Student: The target is an alpha/beta hydrolase family protein from Lysobacter, and the chain shown may be only one domain of it.
Target sequence: MPPPRSLYFHEDDHSQIELLPMAAWAHCQGTLASLHDFAQARFDGAGYSDMMVRPDAPQRLAELRLAPAAVAAAAAAQFPAYEEVWTGYSSSRTRCRGLRAWGEEGFALFADGDEARVEGLWLLADRWWPRHAPRIAALLRSLPQAGELLLVDWPWGHLFALSDAPALERWLAERTAES
The binder is a 65-residue minibinder.
Starting binder sequence: MRKVSFLGEHYVDLPDEKAIARFERLKAKAEAEAKKEGLEAKASLSKDGGRNVISISIIDPRTYR

Predicted structure:
Amino acid sequence: MPPPRSLYFHEDDHSQIELLPMAAWAHCQGTLASLHDFAQARFDGAGYSDMMVRPDAPQRLAELRLAPAAVAAAAAAQFPAYEEVWTGYSSSRTRCRGLRAWGEEGFALFADGDEARVEGLWLLADRWWPRHAPRIAALLRSLPQAGELLLVDWPWGHLFALSDAPALERWLAERTAES
Amino acid sequence: MRKVSFLGEHYVDLPDEKAIARFERLKAKAEAEAKKEGLEAKASLSKDGGRNVISISIIDPRTYR
């Protein structure tokens, strides 16, 4: 029997690129500004001397009641599903039964929740292969209620509405830039 | 749903003694922040090419169920 198709992610990659309701825009904009100010204030030339815990948006993705089957269909049209999702340290990995994932080497979309509700949507924070960019764009544009979603890329400081095609393409160009 | 620390994995270009001291302080802060909200802190200090690397995460353990 072939081994299950499995994905591992590092815990510090969790929710670094997320999809949230457009109503969370002001929260995301303010939090990005706070992160920028923190980074300037707390970098001492050798590294960060402090840490910041990012506050949750008061507007939750679950409030949009995205249909889980519609999210899965949009994702599966572009990328195969993983059968298992794992995280943790290499010596003590933990199965994530509350996550579903679709992707190929370097790219993954994760959905938190179950077959009754979608509580989170986030992307693996990585540099993706250039050939994946059109497929990632197609996936994101085909998500249910895409017109009600924003994307925030916390590490790279991007915030845009999924309906803003030029912004999506600029962001994808950065995330797929050849290195 | 999940609070993610700003610090993630990053380089700390300090001598080992100072890097350890900084790591212990940041780990303690992360643990205190996590405890206030019923969350879990994960922290590690490691080496990458001779440089010190600190990684800190704050996660909701219910995500793993």
What kind of surface does the binder face?

Tutor: A mixed one. The target offers acidic residues (E11, D12, D13, D44, D50), a greasy patch (L35, F38, A39, M51, M52), and loops around Y48 and from Y89 to G98. The starting binder meets them with an N-terminal loop, a helix and two strands. Keep in mind that every structure and every outcome here comes from computation, with no laboratory measurement behind it. The starting binder is our first template, and a mutant replaces it only if it is predicted to do better.

Student: The first mutant carries two edits on the helix, R22L and A30I. How does it fare?

Tutor: It is predicted to bind worse, so the template stays. In the template, R22 forms a salt bridge with the target's D44, hydrogen-bonds to the backbone of Y48 and rests on Y48 and S49. L22 has no lasting contact with the target, while I30 still touches M51, as A30 does. The whole pose also shifts. A likely reason is that leucine has no charge to offer D44, though the two edits are not separated here.

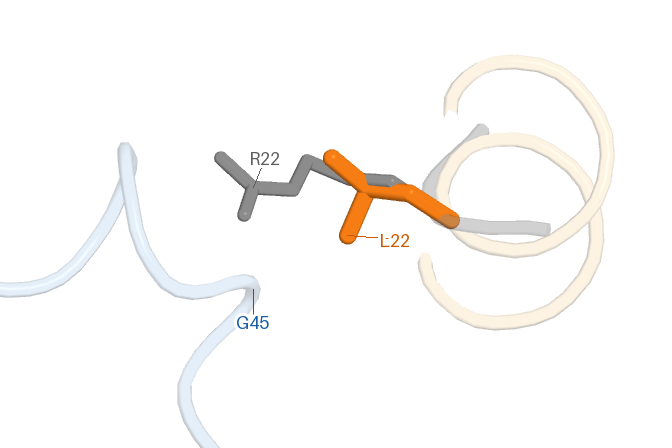
Close-up of R22L near the target's G45, with the old side chain in gray, the new one in orange and the target in blue; the old binder is laid onto the new pose. These views use one predicted model apiece and draw its polar contacts as dashes; the discussion ignores those that don't recur across predictions.

Student: Next is a single edit in the N-terminal loop, H10N. What does the model say?

Tutor: Predicted affinity is higher, and this mutant becomes the template. H10 only leans on the target's Y48. N10 keeps that contact and adds a hydrogen bond from its side chain to the Y48 backbone. That polar bond plausibly helps, although contacts made by the neighboring S5, F6 and L7 change too.

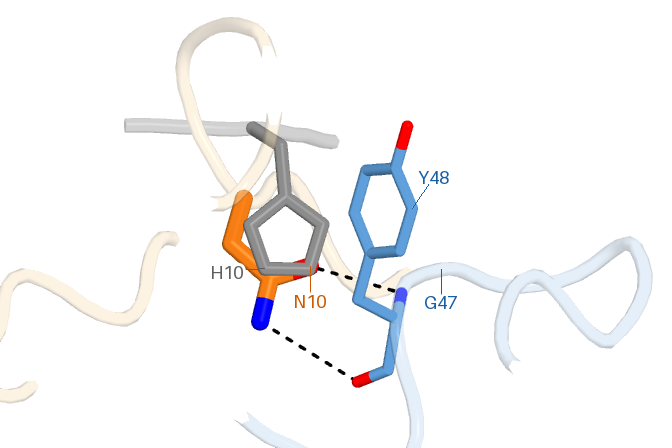
Close-up of H10N beside the target's G47 and Y48.

Student: Back on the helix, K29N is tried alone. Better or worse?

Tutor: The mutant is less likely to bind, by the model, and the template is kept. K29 makes a salt bridge with the target's D50 and lies along M51. N29 is left with only slight contact to either. Asparagine is shorter and uncharged, which probably explains the loss.

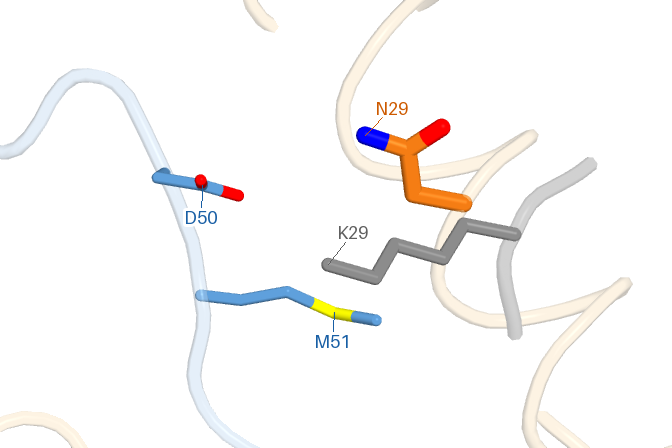
Close-up of K29N beside the target's D50 and M51.

Student: Position 10 again: N10Y puts an aromatic ring where the asparagine is. What happens?

Tutor: The edit is computed to be unfavorable, so N10 remains. The contacts don't really explain why. Y10 still hydrogen-bonds to the Y48 backbone, and it touches G47 as well as Y48. Elsewhere, the binder's R22 loses its contact with the Y48 side chain, but whether that matters is unclear.

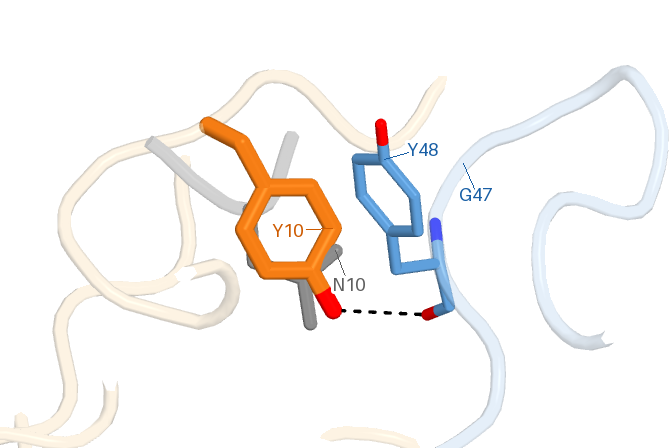
Close-up of N10Y beside the target's G47 and Y48.

Student: Now a mutant with three edits: K3V and L14Y in the loop, and K42Q on the first strand.

Tutor: The modelled interface deteriorates badly, and the template stands. K3 hydrogen-bonds to the E11 backbone, pairs backbone to backbone with R54 and rests on H14; V3 keeps only faint contacts. K42 has a salt bridge with E11 that Q42 lacks. Y14, by contrast, gains a hydrogen bond to D44 while still covering A46. Losing two positive charges beside an acidic surface is a reasonable suspect, but the three edits can't be told apart.

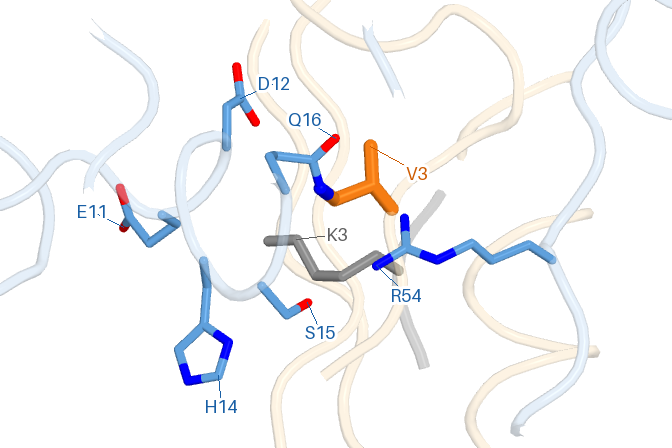
Close-up of K3V beside the target's E11, D12, H14, S15, Q16 and R54.

Student: The next mutant pairs N10F with T63S, which sits in the loop near the C-terminus. Does it improve on the template?

Tutor: No, it is predicted to bind worse and is not carried forward. F10 still rests on Y48 but has lost the hydrogen bond to its backbone, as phenylalanine's side chain has nothing polar to make one. T63 touches the target's C96 and L99 and bonds backbone to backbone with R97 and G98, whereas S63 keeps no stable contact. Either edit could be responsible.

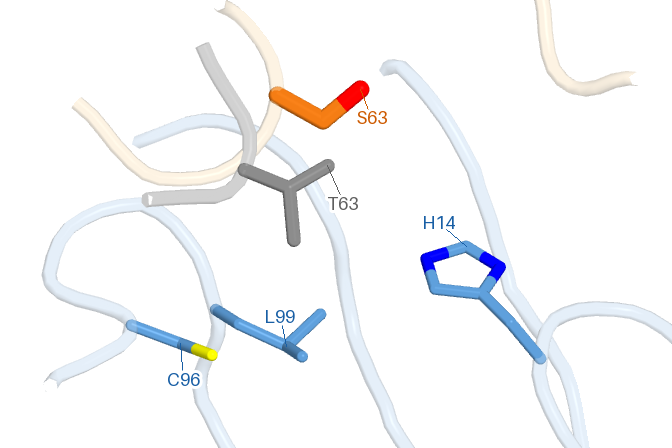
Close-up of T63S beside the target's H14, C96 and L99.

Student: Then three loop edits arrive together: S5I, F6I and N10A.

Tutor: Predicted affinity is much lower, and the template doesn't change. I6 actually reaches the greasy patch of L35, F38, A39 and M52, where the template's F6 touches Y48 and M51. But S5 gives up its backbone bond with M52 as I5 settles on M51, and A10 hardly meets Y48. Alanine can't replace asparagine's side-chain hydrogen bond, which may contribute, but the blame can't be divided among the three.

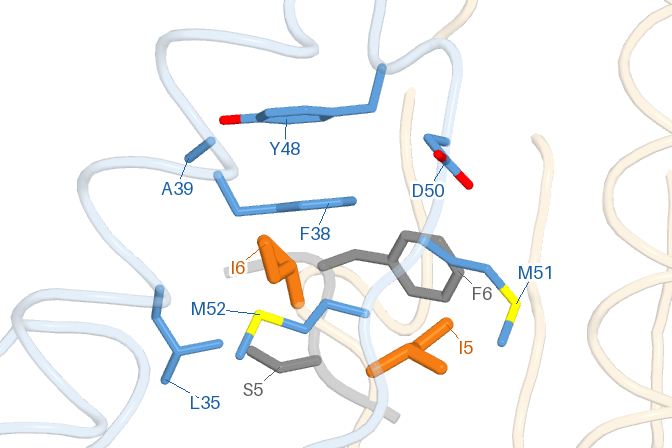
Close-up of S5I and F6I beside the target's L35, F38, A39, Y48, D50, M51 and M52.

Student: What about N10D alone? It is almost the same size as asparagine.

Tutor: Even so, it is less likely to bind, by the model, and N10 stays. D10 has no steady contact with the target, so both the hydrogen bond to the Y48 backbone and the contact with its side chain are gone. The negative charge is the obvious difference, and it probably sits poorly on a surface this rich in acids.

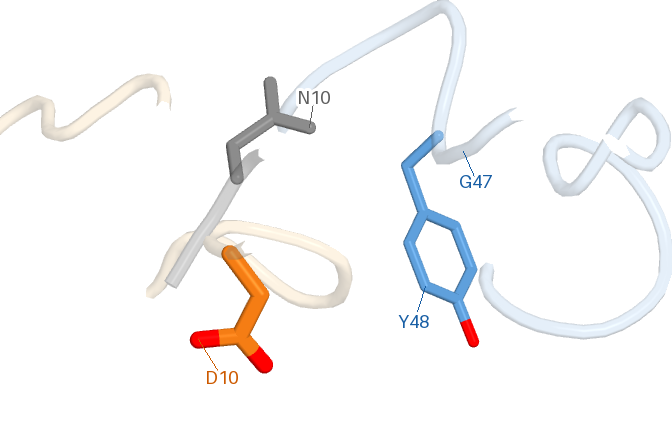
Close-up of N10D beside the target's G47 and Y48.

Student: K29R, again a single edit, swaps one positive residue for another on the helix.

Tutor: Predicted affinity is essentially unchanged, so the template keeps K29. R29 preserves the salt bridge with D50 and the contact with M51, and adds a hydrogen bond to the M51 backbone. Keeping the positive charge likely accounts for the even result; the extra bond brings no predicted gain.

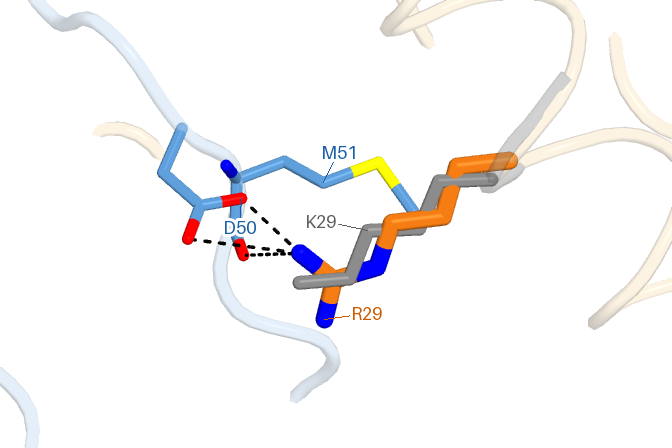
Close-up of K29R beside the target's D50 and M51.

Student: Three edits come next: E9R in the loop, with K42H and S44E on the first strand.

Tutor: This mutant is predicted to bind better and becomes the new template. E9 has no steady contact in the old template; R9 forms a salt bridge with the target's D13 and lies against H10 and D12. H42 trades K42's salt bridge with E11 for a hydrogen bond and also touches Y89. E44 hydrogen-bonds to S90 and S91, where S44 only touches Y89. Replacing a negative charge with a positive one near D12 and D13 makes sense, but the credit belongs to the three edits as a group.

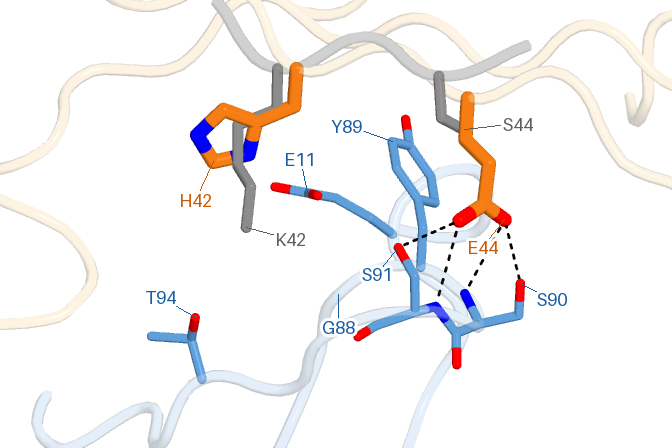
Close-up of K42H and S44E beside the target's E11, G88, Y89, S90, S91 and T94.

Student: K3R is a lone edit in the N-terminal loop. Does arginine change anything?

Tutor: Hardly: the modelled interface neither improves nor deteriorates to speak of, and K3 stays in the template. The backbone bond with the target's R54 is present in both. R3 loses K3's side-chain contacts with H14 and S15, yet the prediction holds level, perhaps because the positive charge is kept.

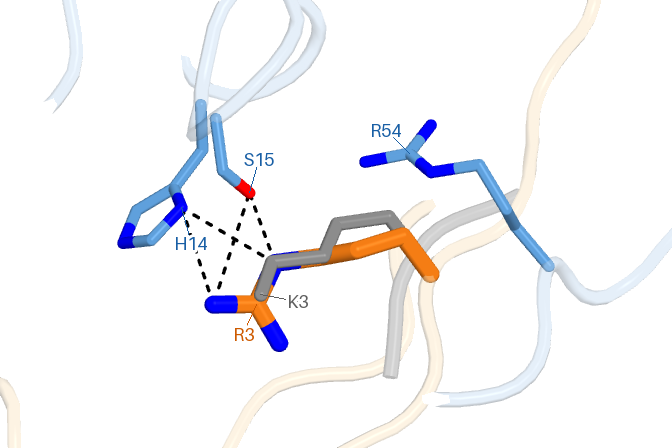
Close-up of K3R beside the target's H14, S15 and R54.

Student: Now D13E in the loop together with A30F on the helix.

Tutor: The pair is computed to be strongly unfavorable, and the template is retained. The binder's D13 bonds backbone to backbone with A46; E13 makes no steady contact. F30 still touches M51, as A30 does. Two other contacts vanish: R9's salt bridge with the target's D13, and R22's hydrogen bond to the G47 backbone. Phenylalanine is far bulkier than alanine and may disturb the fit, but this mutant can't settle which edit does the harm.

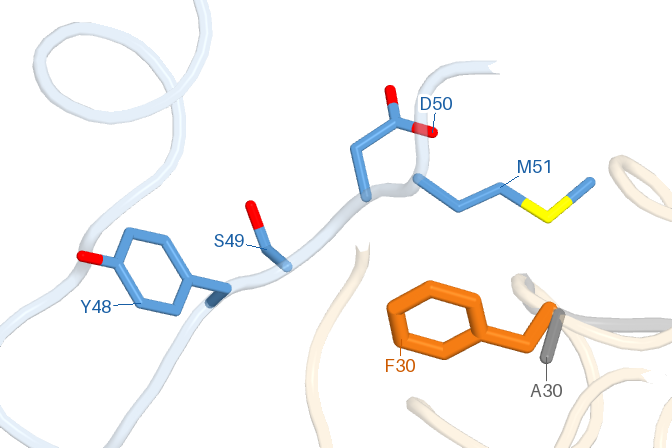
Close-up of A30F beside the target's Y48, S49, D50 and M51, with the old binder laid onto the new pose.

Student: And F6I with R9N, both in the N-terminal loop?

Tutor: Predicted affinity stays about level, so neither edit is adopted. I6 has only a light contact with L35, where F6 touches Y48 and M51. N9 loses the salt bridge with the target's D13. New contacts appear elsewhere, including a hydrogen bond from K29 to the M51 backbone, and they may offset the losses.

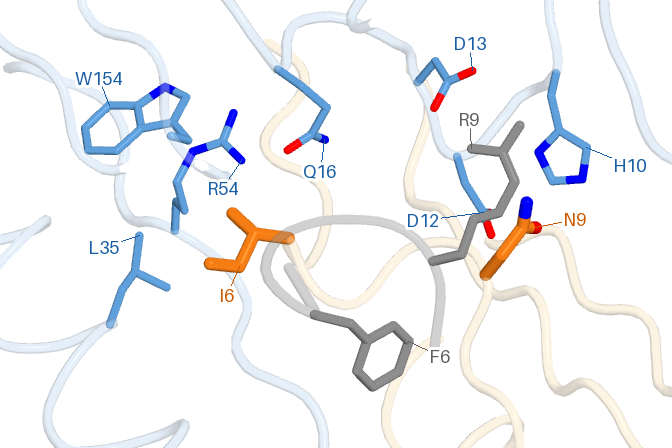
Close-up of F6I and R9N beside the target's H10, D12, D13, Q16, L35, R54 and W154.

Student: Another triple: F6M, D13E and, in the C-terminal loop, Y64F.

Tutor: No real change is predicted, and the template remains. M6 still covers M51. This time E13 keeps the backbone bond with A46. F64 loses Y64's hydrogen bond to E11, since it lacks the hydroxyl, but still lies against T87 and C96. So D13E isn't necessarily damaging, which casts more suspicion on A30F in the earlier pair, without proving it.

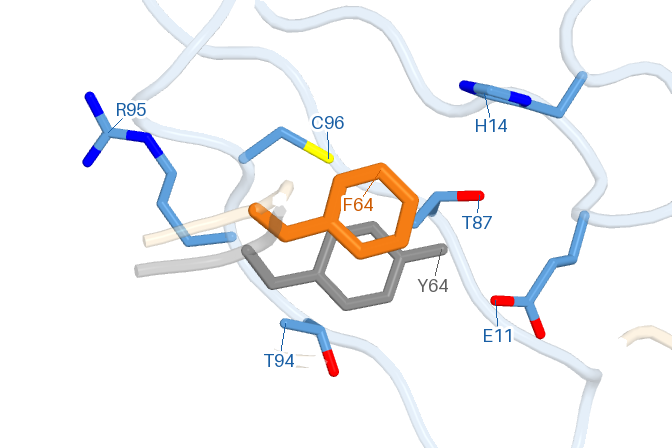
Close-up of Y64F beside the target's E11, H14, T87, T94, R95 and C96.

Student: Two helix edits follow, R22Y and L26I.

Tutor: This mutant is far less likely to bind, by the model, and the template survives. The prediction gives no trustworthy placement for it, so its new contacts can't be read. In the template, R22 bridges to D44 and hydrogen-bonds to the backbones of G47 and Y48, while L26 rests on S49 and D50. Tyrosine lacks arginine's positive charge, a plausible cause, though L26I is not ruled out.

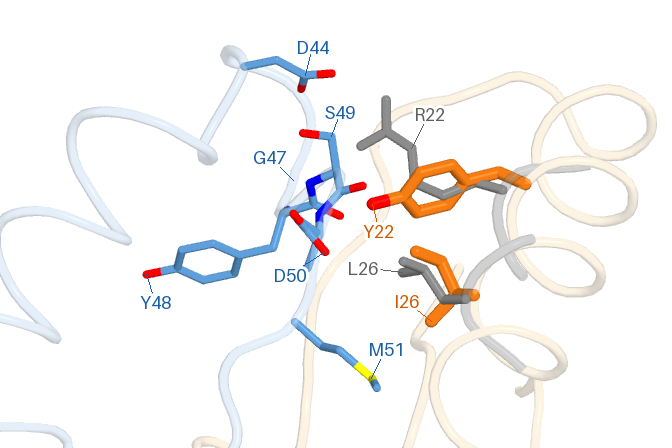
Close-up of R22Y and L26I beside the target's D44, G47, Y48, S49, D50 and M51, with the mutant laid onto the earlier design's pose.

Student: Then S5A with L7P, two more loop edits.

Tutor: The modelled interface improves, and this mutant becomes the template. The contacts don't make the reason plain. A5 loses S5's backbone bond with M52 and keeps only light contacts nearby. P7 moves from L35 to Y48, and the binder's S57 gains a hydrogen bond to E11. Proline may suit this loop by making it more rigid, but the two edits are not separated.

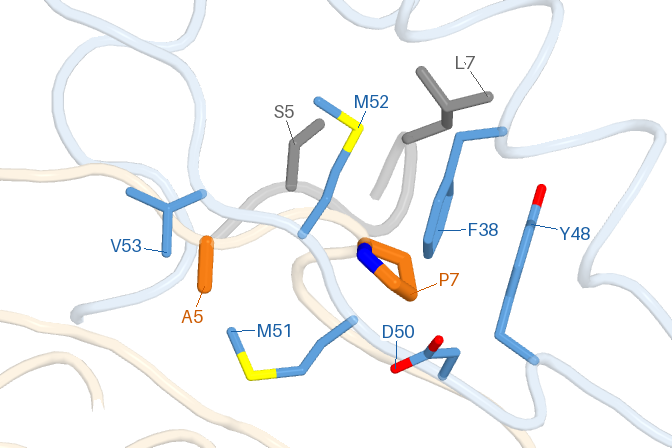
Close-up of S5A and L7P beside the target's F38, Y48, D50, M51, M52 and V53, with the old binder laid onto the new pose.

Student: Which design ends up on top overall?

Tutor: That same S5A/L7P mutant, which also carries H10N and E9R/K42H/S44E. It is predicted to bind far better than the starting design.
Final binder sequence: MRKVAFPGRNYVDLPDEKAIARFERLKAKAEAEAKKEGLEAHAELSKDGGRNVISISIIDPRTYR

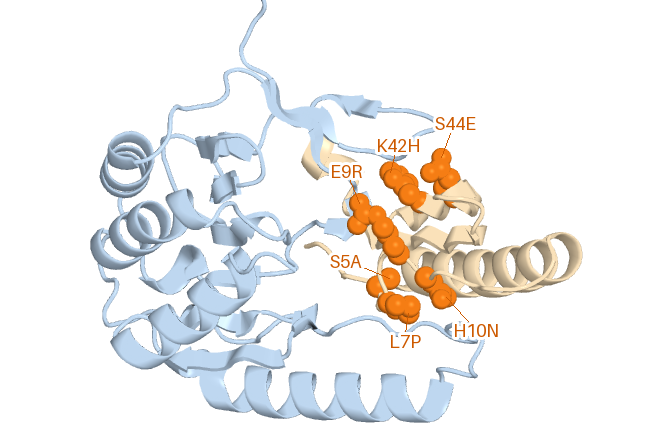
The whole final complex, with the target in pale blue, the binder in pale orange and the side chains that differ from the start shown as orange spheres.

Student: So what does this target want from a binder?

Tutor: The predictions favor positive charge on the helix, facing the target's acids. K29 meets D50: arginine serves equally well there, while asparagine does not. R22 meets D44, and both mutants that replace it do worse, though each carries a second edit. Position 3 accepts lysine or arginine; valine appears only in a poor triple.

Position 10 favors a small polar side chain that can hydrogen-bond to the Y48 backbone. Asparagine beats histidine, tyrosine and aspartate in single edits, and the mutants with phenylalanine or alanine there also do worse, in company with other edits. The bond alone isn't enough, since tyrosine makes it too.

R9, H42 and E44 are favored as a set, reaching D13, E11 and the S90–S91 loop. R9 may not be essential, because R9N with F6I holds level. Position 6 seems to need only something greasy: isoleucine and methionine both appear in mutants that match the template. A5 and P7 are favored together, for reasons still unclear.

As for what to avoid, the predictions speak against negative charge at position 10 and against losing the positive charge at position 29. They also advise caution about removing R22 or enlarging A30, where the evidence comes only from combined edits.